# Interface edits in a nanobody designed against Endonuclease III

Target sequence, from Endonuclease III of Bacillaceae: MSLLNLSKHLLKECDDCINRFETYRKEDKDPDFFQDVKPHAYQIDELLQEWEQLVRKWIQEKRPKYVHPSQVDSLLESMKQFIVQSYYKGTSKKRFLKSIHSSKYTLETIIQAIKEVGDEHA

Starting nanobody, numbered sequentially along the chain: EVQLVESGGGLVQPGGSLTLSCAASGFSVSTDDMAWYRQAPGKKRELVAGILREGWIAYMDSVKGRFTISRDNAKNSVYLQMNSLRAEDTAVYYCATGYTTSSGSDQVWGQGTLVTVSS

Predicted structure:
């Protein structure tokens, strides 16, 4: 899968996390970490690993102007937290949404930089 | 037989630190997912932190930045370093692992270790 398509997929996961958080709160769901959270986390982890390899290589080779390795580090850490937290109604909504919006901004910046370099199919 | 044994609980003042240990037998902590839970008196057991394969670690919002989960493969153990402890962290802490059998998903729990945060 290309870096562009993986980045769009992760952007969709950000939106899915918001929807999941709202759904679990409205329906008062009580998830199980090993039965409900773990399978989804593993599914996304496969995408995150491939995305990380591609984005770090792309940054090293293309040196995009507004994309830095520290933003990749922050996005990976943040996504691993809020994906899990999205299942739990006790999560602070304000901090949760701030973290997701920050990660979406990073992903959108990367998507725009791919288009500027002409690597939409990389 | 899969067994988990928690230790390291005790009485500590607010702002203090404790390290909880979870010794595993019958499986390898390097290959299985692990979690720490806690249960305060009169409340439901709640997730504190989870450790998934390849370093995916997640913390509940109430403990993020204060607690750290880690593995020690050589000792077949998982740890929970608890810093900046607050009264609301008072609970029995359990470690757990989950696996799926042909009849469904099972969880294995330790006996728990009591943490009391009180002045």
């Amino acid at each position: 899968m290309s870096l562009l398509n993986l980045s769009k997929h992760l952007l969709k996961e950000c939106d899915d996390c918001i929807n999941r958080f709202e759904t679990y709160r409205k329906e008062d769901k009580d998830p199980d970490f090993f039965q409900d959270v773990k399978p989804h986390a593993y599914q996304i982890d496969e995408l995150l690993q491939e995305w990380e390899q591609l984005v770090r290589k792309w940054i090293q080779e293309k040196r995009p102007k507004y994309v830095h390795p520290s933003q990749v580090d922050s996005l990976l850490e943040s996504m691993k937290q809020f994906i899990v937290q999205s299942y739990y109604k006790g999560t602070s909504k304000k901090r949760f949404l701030k973290s997701i919006h920050s990660s979406k901004y990073t992903l959108e910046t990367i998507i725009q930089a791919i288009k500027e370099v002409g690597d939409e199919h990389a | 037989e899969v067994q988990l044994v928690e230790s390291g609980g005790g009485l500590v003042q607010p702002g203090g630190s404790l390290t909880l240990s979870c010794a595993a037998s019958g499986f390898s902590v390097s290959t299985d997912d692990m979690a720490w839970y806690r249960q305060a008196p009169g409340k439901k057991r709640e997730l504190v932190a989870g450790i998934l394969r390849e370093g995916w670690i997640a913390y509940m919002d109430s403990v993020k930045g204060r607690f750290t989960i880690s593995r020690d493969n050589a000792k077949n153990s998982v740890y929970l370093q608890m810093n900046s402890l607050r009264a609301e962290d008072t609970a029995v802490y359990y470690c757990a692992t989950g696996y799926t059998t042909s009849s469904g998903s099972d969880q294995v729990w330790g006996q728990g270790t009591l943490v009391t945060v009180s002045s």

All structures and binding outcomes here are computed predictions, not measurements.

1. Binder Ala96, in CDR3, rests against target Phe34. Would the A96I mutant be a stronger or a weaker candidate for binding? Neither; it is predicted to be about equivalent, and the starting design remains the parent sequence. Isoleucine meets the same ring, and binder Tyr37 gains a contact with target Phe33. There seems to be room for a branched side chain here, but little reward for it.

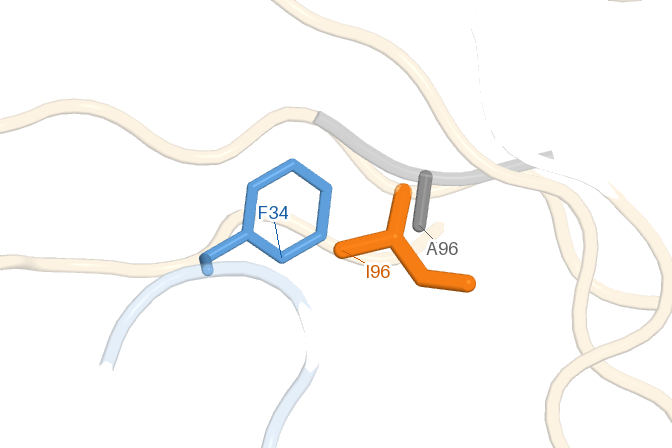
The A96I edit beside target Phe34, with the old side chain in gray, the new one in orange and the target in blue. Here and below, any dashes link polar atoms that lie close in one sampled model; some don't hold up in repeat predictions, and the text doesn't count them.

2. Binder Trp56, in CDR2, lies against target Ala41, Asp45, Leu48, Lys80 and Ile83 and hydrogen-bonds to the Lys80 backbone. Does W56K weaken the interaction? Yes, the modelled interaction weakens, so tryptophan stays. Lysine touches target Ala41, Lys80 and Val84 and forms a salt bridge with Asp45, but the binder shifts. Its Ala58 moves from target Val84 to Tyr88, its Asp33 leaves target Phe34, and its Ile57 loses a backbone hydrogen bond to target Gln81. A charge pair apparently cannot replace a broad ring seated between helices.

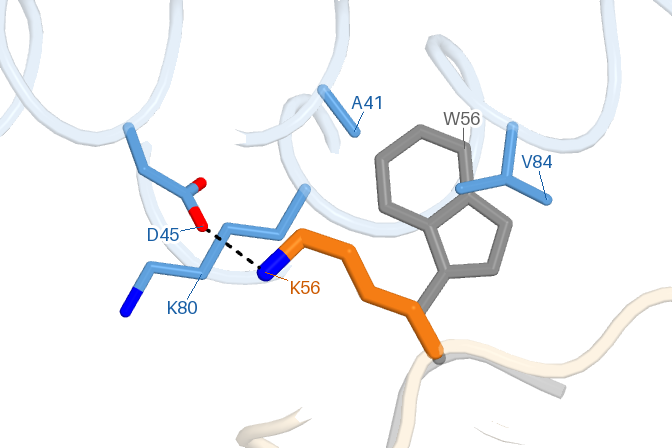
W56K among target Ala41, Asp45, Lys80 and Val84, with the old binder laid onto the new pose.

3. Binder Gly50, in CDR2, only grazes target Phe33. Is the interaction likely to be reinforced by G50K? No, it is predicted to be badly undermined, and the edit is dropped. The mutant cannot be placed reliably on the target, so its contacts are unknown. Glycine may be what lets this surface approach Phe33, leaving no space for a long, charged side chain.

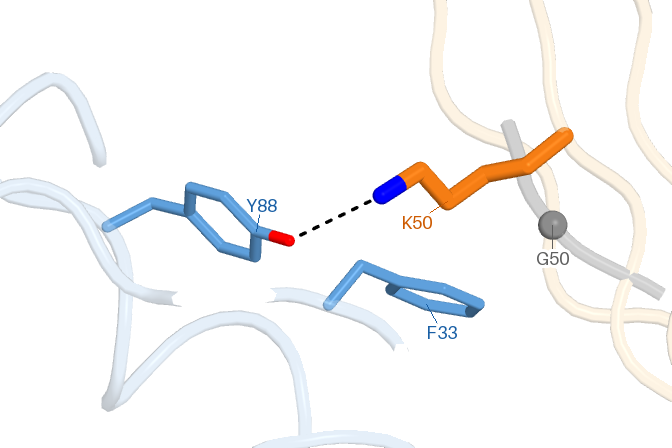
The G50K edit with target Phe33 and Tyr88.

4. Is A96L, which replaces the binder alanine lying against target Phe34, likely to gain or lose affinity? Likely neither; computed affinity holds, and the parent sequence keeps alanine. Leucine maintains the Phe34 contact, while binder Trp56 picks up target Val84. As with isoleucine, the extra hydrocarbon seems to add little to what a methyl group already supplies.

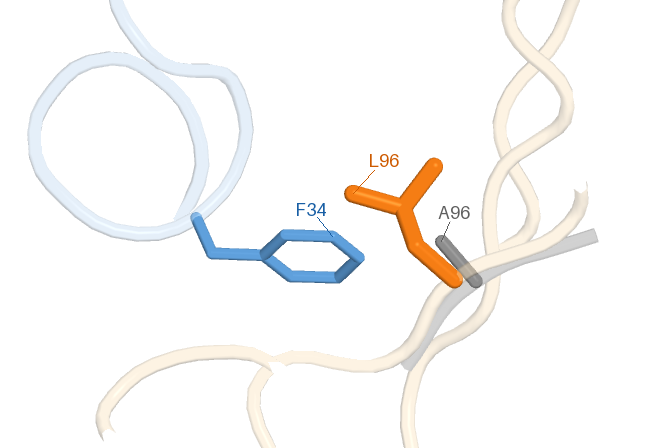
The A96L edit next to target Phe34.

5. Binder Thr97, in CDR3, makes only marginal contact with target Phe34. Would T97Y make a stronger or a weaker candidate? Neither, according to the prediction, so threonine is retained. Tyrosine is much larger, yet it too hardly reaches Phe34. Aromatic rings need a suitable distance and angle to pack together, and this position probably does not offer them.

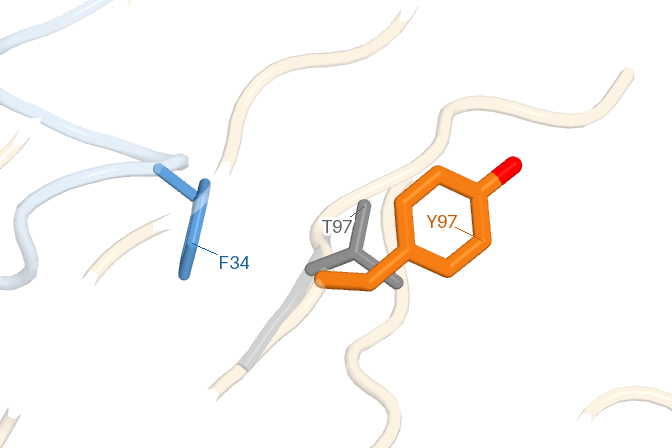
The T97Y edit shown with target Phe34.

6. Binder Ala58, in CDR2, sits against target Val84. Does A58F weaken the interaction? No, the predicted interaction tightens, and this mutant becomes the parent sequence. Phenylalanine keeps Val84 and also reaches target Phe33. Nearby, binder Asp33 loses its contact with target Phe34, and binder Ala35 its contact with target Phe33. The ring plausibly fills a hydrophobic gap that alanine left open, burying enough surface to outweigh those losses.

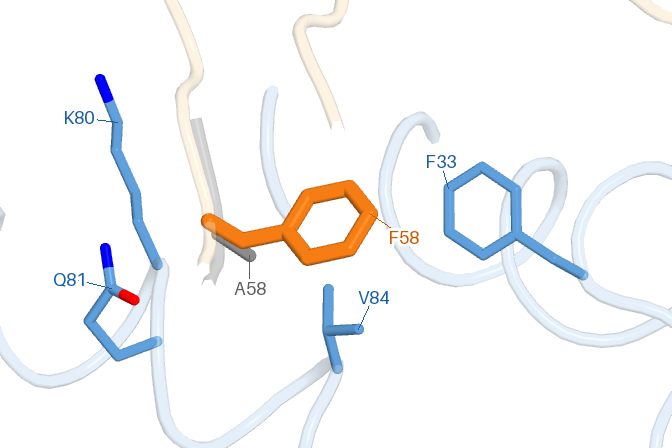
A58F among target Phe33, Lys80, Gln81 and Val84.

7. In the new parent sequence, binder Trp56 contacts target Ala41, Asp45 and Lys80 and still hydrogen-bonds to the Lys80 backbone. Is W56Q likely to reinforce the interaction? No, predicted binding falls sharply, and tryptophan is kept. The mutant yields no dependable arrangement of the complex. Glutamine can donate a hydrogen bond, as the indole ring does, so the result suggests that a donor is insufficient without the large, flat surface around it.

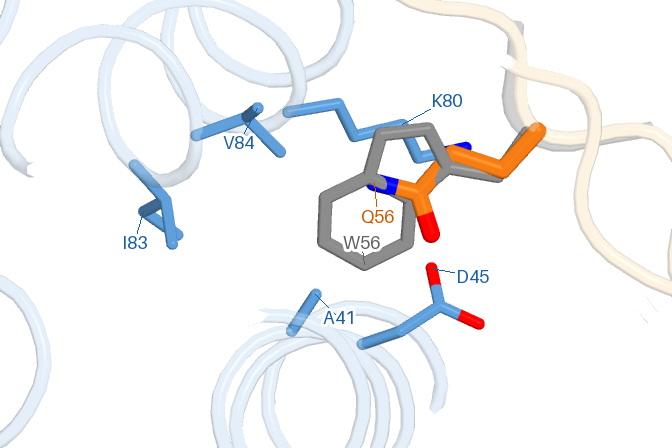
W56Q with target Ala41, Asp45, Lys80, Ile83 and Val84.

8. W56S puts serine in place of the same binder tryptophan, which spans target Ala41, Asp45 and Lys80. Should this mutant gain or lose affinity? It is expected to lose a great deal, and it is set aside. Its position on the target is too uncertain for contacts to be read. Serine is probably too short to reach either helix, leaving the ring's space empty.

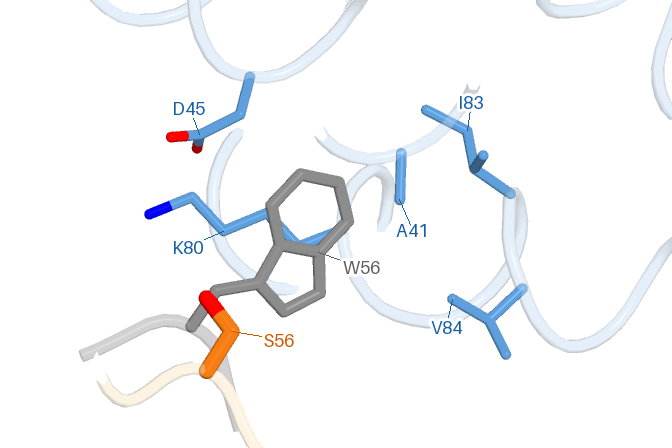
W56S alongside target Ala41, Asp45, Lys80, Ile83 and Val84.

9. Would W56E, which places an acid where the binder's tryptophan meets target Ala41, Asp45 and Lys80, give a stronger or a weaker candidate? Much weaker, the prediction indicates, so the parent sequence stands. No trustworthy bound structure emerges. Repulsion from target Asp45 may contribute, but neutral glutamine and serine also fare very poorly, which points to the missing ring as the main cause.

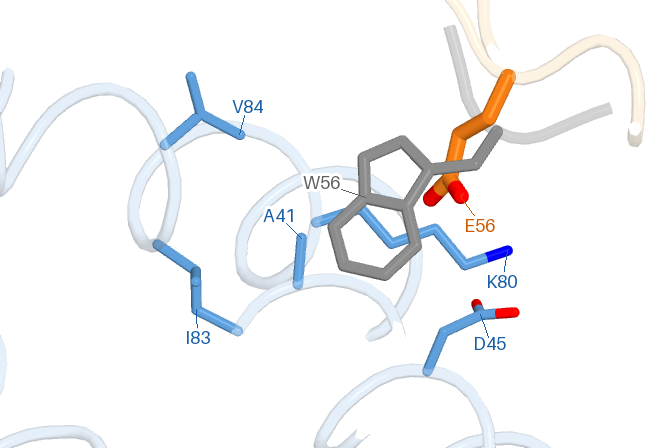
W56E amid target Ala41, Asp45, Lys80, Ile83 and Val84.

10. Binder Arg53, in CDR2, leans on target Tyr42 and hydrogen-bonds to it through its own backbone. Does R53W weaken the interaction? Yes, the computed interaction is weaker, and arginine stays. Tryptophan keeps the backbone bond but not the packing against Tyr42. Binder Leu52 also loses target Lys38, although binder Trp56 gains target Leu48 and Val84. A flexible, positive side chain probably suits this spot better, since target Asp45 and Glu46 lie a helical turn beyond Tyr42.

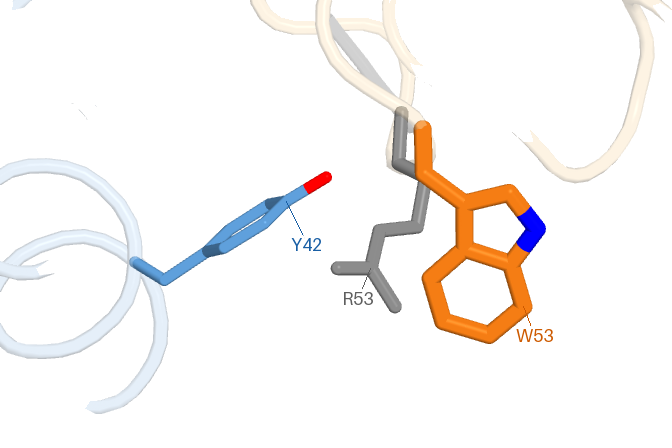
The R53W edit beside target Tyr42.

11. Binder Gln107, in CDR3, hydrogen-bonds to target Asp32 and touches target Phe34. Is Q107T likely to reinforce the interaction? No, the prediction leaves it much as it is, and the edit is not adopted. Threonine retains Phe34 but gives up the hydrogen bond. Binder Leu52 and Lys64 also lose contact with target Lys38 and Gln81, respectively. The bond to Asp32 may be worth little because water can satisfy both partners instead.

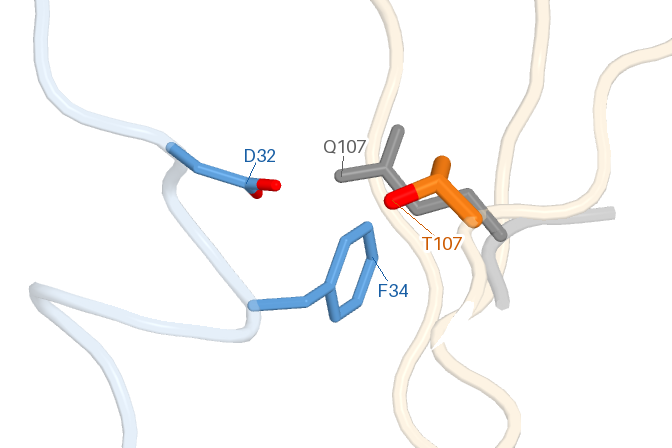
Q107T with target Asp32 and Phe34.

12. Binder Gly98, in CDR3, just brushes target Phe34 and Lys38. Is the G98Q mutant likely to gain or lose affinity? It is predicted to gain, and G98Q joins A58F in the parent sequence. Glutamine lies against Phe34 and forms a hydrogen bond with Lys38. The benefit likely comes from matching a mixed surface where glycine offered no side chain: methylene groups suit the aromatic ring, and an amide oxygen suits the lysine's charged tip.

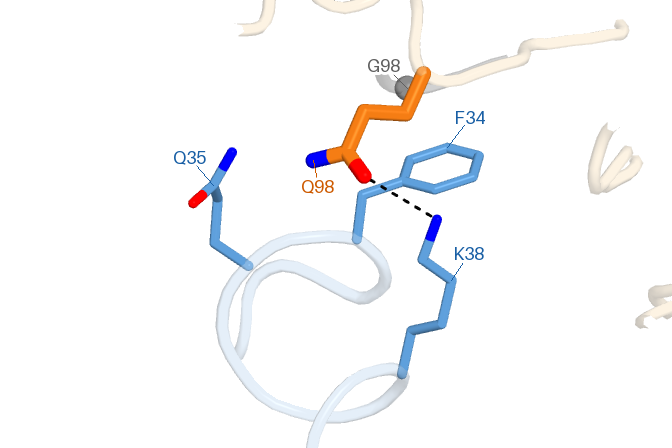
G98Q near target Phe34, Gln35 and Lys38.

13. Binder Trp56 still rests on target Ala41, Asp45 and Lys80, bonded to the Lys80 backbone. Would W56M be a stronger or a weaker candidate? Far weaker in the prediction, so it is discarded. Methionine reaches Ala41 and Asp45 but loses Lys80 altogether. Binder Arg53 loses its hydrogen bond to the target Tyr42 backbone and its salt bridge with Asp45. New contacts of binder Ala35 with target Phe33, and binder Lys44 with target Asp30, do not compensate. Hydrophobicity alone seems inadequate without the indole's shape and hydrogen-bond donor.

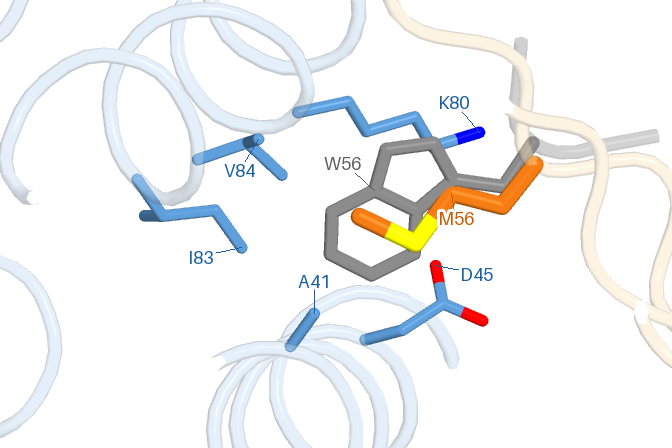
W56M among target Ala41, Asp45, Lys80, Ile83 and Val84.

14. Does Q107V, which removes the binder glutamine that bonds to target Asp32 and lies against Phe34, weaken the interaction? No, the modelled interaction is essentially unaffected, and the parent sequence is unchanged. Valine keeps the Phe34 contact, though its side chain cannot hydrogen-bond, and binder Lys44 gains a salt bridge with target Asp30. This again suggests that the Asp32 bond is dispensable.

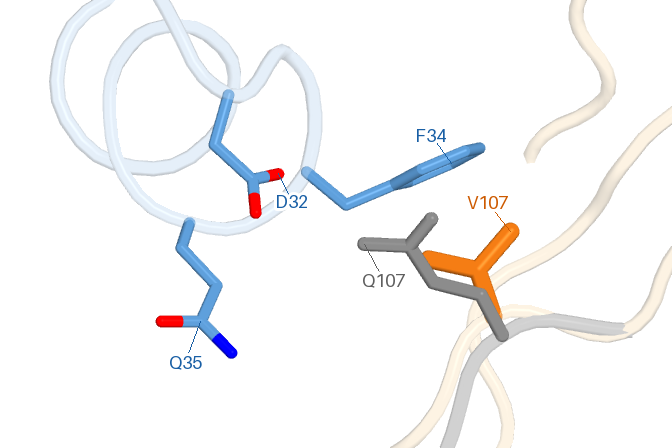
Q107V beside target Asp32, Phe34 and Gln35.

15. With Gln98 now in the binder, Gln107 still engages target Asp32 and Phe34. Is Q107T likely to reinforce the interaction in this setting? No, predicted binding stays about level, and glutamine remains. Threonine once more touches Phe34 without bonding to Asp32. Binder positions 98 and 107 share that target ring, yet the edit at one does not appear to alter the tolerance of the other.

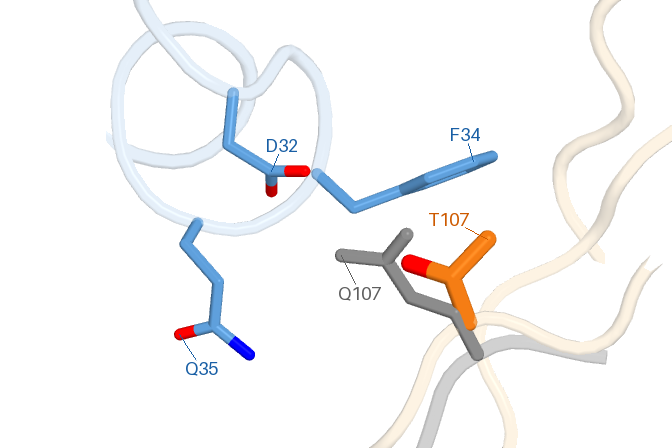
Q107T shown with target Asp32, Phe34 and Gln35.

16. Binder Glu54, in CDR2, has only slight contact with target Gln49, and in the starting design it sits near the like charge of target Asp45. Is E54R likely to gain or lose affinity? A gain is predicted, and the edit is kept. Arginine forms a salt bridge with Asp45, lies along Gln49 and hydrogen-bonds to it. Salt bridges also appear between binder Arg53 and target Glu46 and between binder Lys44 and target Asp30, while binder Trp56 reaches target Ile83. Reversing the charge probably lets the loop settle against the acidic face of this helix.

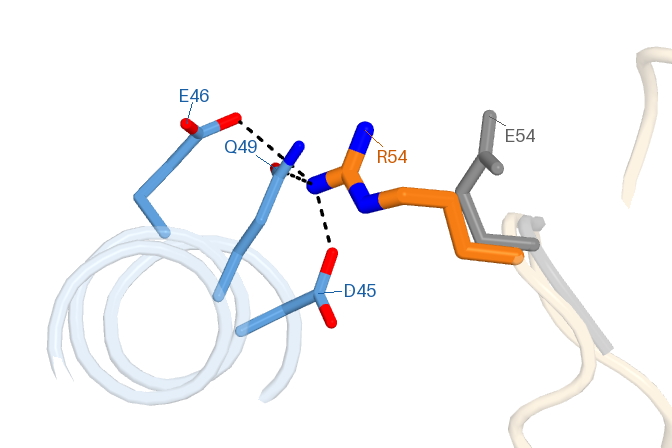
E54R with target Asp45, Glu46 and Gln49.

The best design of the series carries E54R, A58F and G98Q. It ranks far above the starting nanobody in predicted binding, and its interface is modelled with confidence.

Its sequence: EVQLVESGGGLVQPGGSLTLSCAASGFSVSTDDMAWYRQAPGKKRELVAGILRRGWIFYMDSVKGRFTISRDNAKNSVYLQMNSLRAEDTAVYYCATQYTTSSGSDQVWGQGTLVTVSS

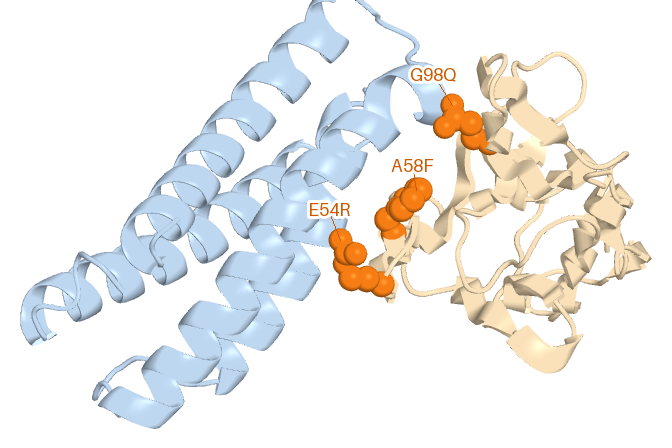
The whole final complex, with the target in pale blue, the binder in pale orange and the side chains that differ from the start as orange spheres.

Against this target, the predictions favor an interface centred on CDR2. Binder position 56 calls for tryptophan, which fits between the target helices bearing Ala41 and Lys80 and bonds to the Lys80 backbone. Arginines at binder positions 53 and 54 complement target Tyr42, Asp45, Glu46 and Gln49, and phenylalanine at 58 spans target Phe33 and Val84. In CDR3, glutamine at 98 serves both target Phe34 and Lys38. Other contacts support the modelled complex but are untested by edits: binder Asp33 pairs with target Lys38, binder Asp61 with target Arg95, and the backbone of binder Tyr59 bonds to target Gln81 and Gln85.

The predictions argue against replacing binder Trp56, whether with a charged, polar or flexible hydrophobic residue, and against lysine at 50, tryptophan at 53 or an acid at 54. Extra bulk at binder positions 96 and 97 brings no expected benefit, and position 107 accepts glutamine, threonine or valine about equally, each of them in contact with target Phe34.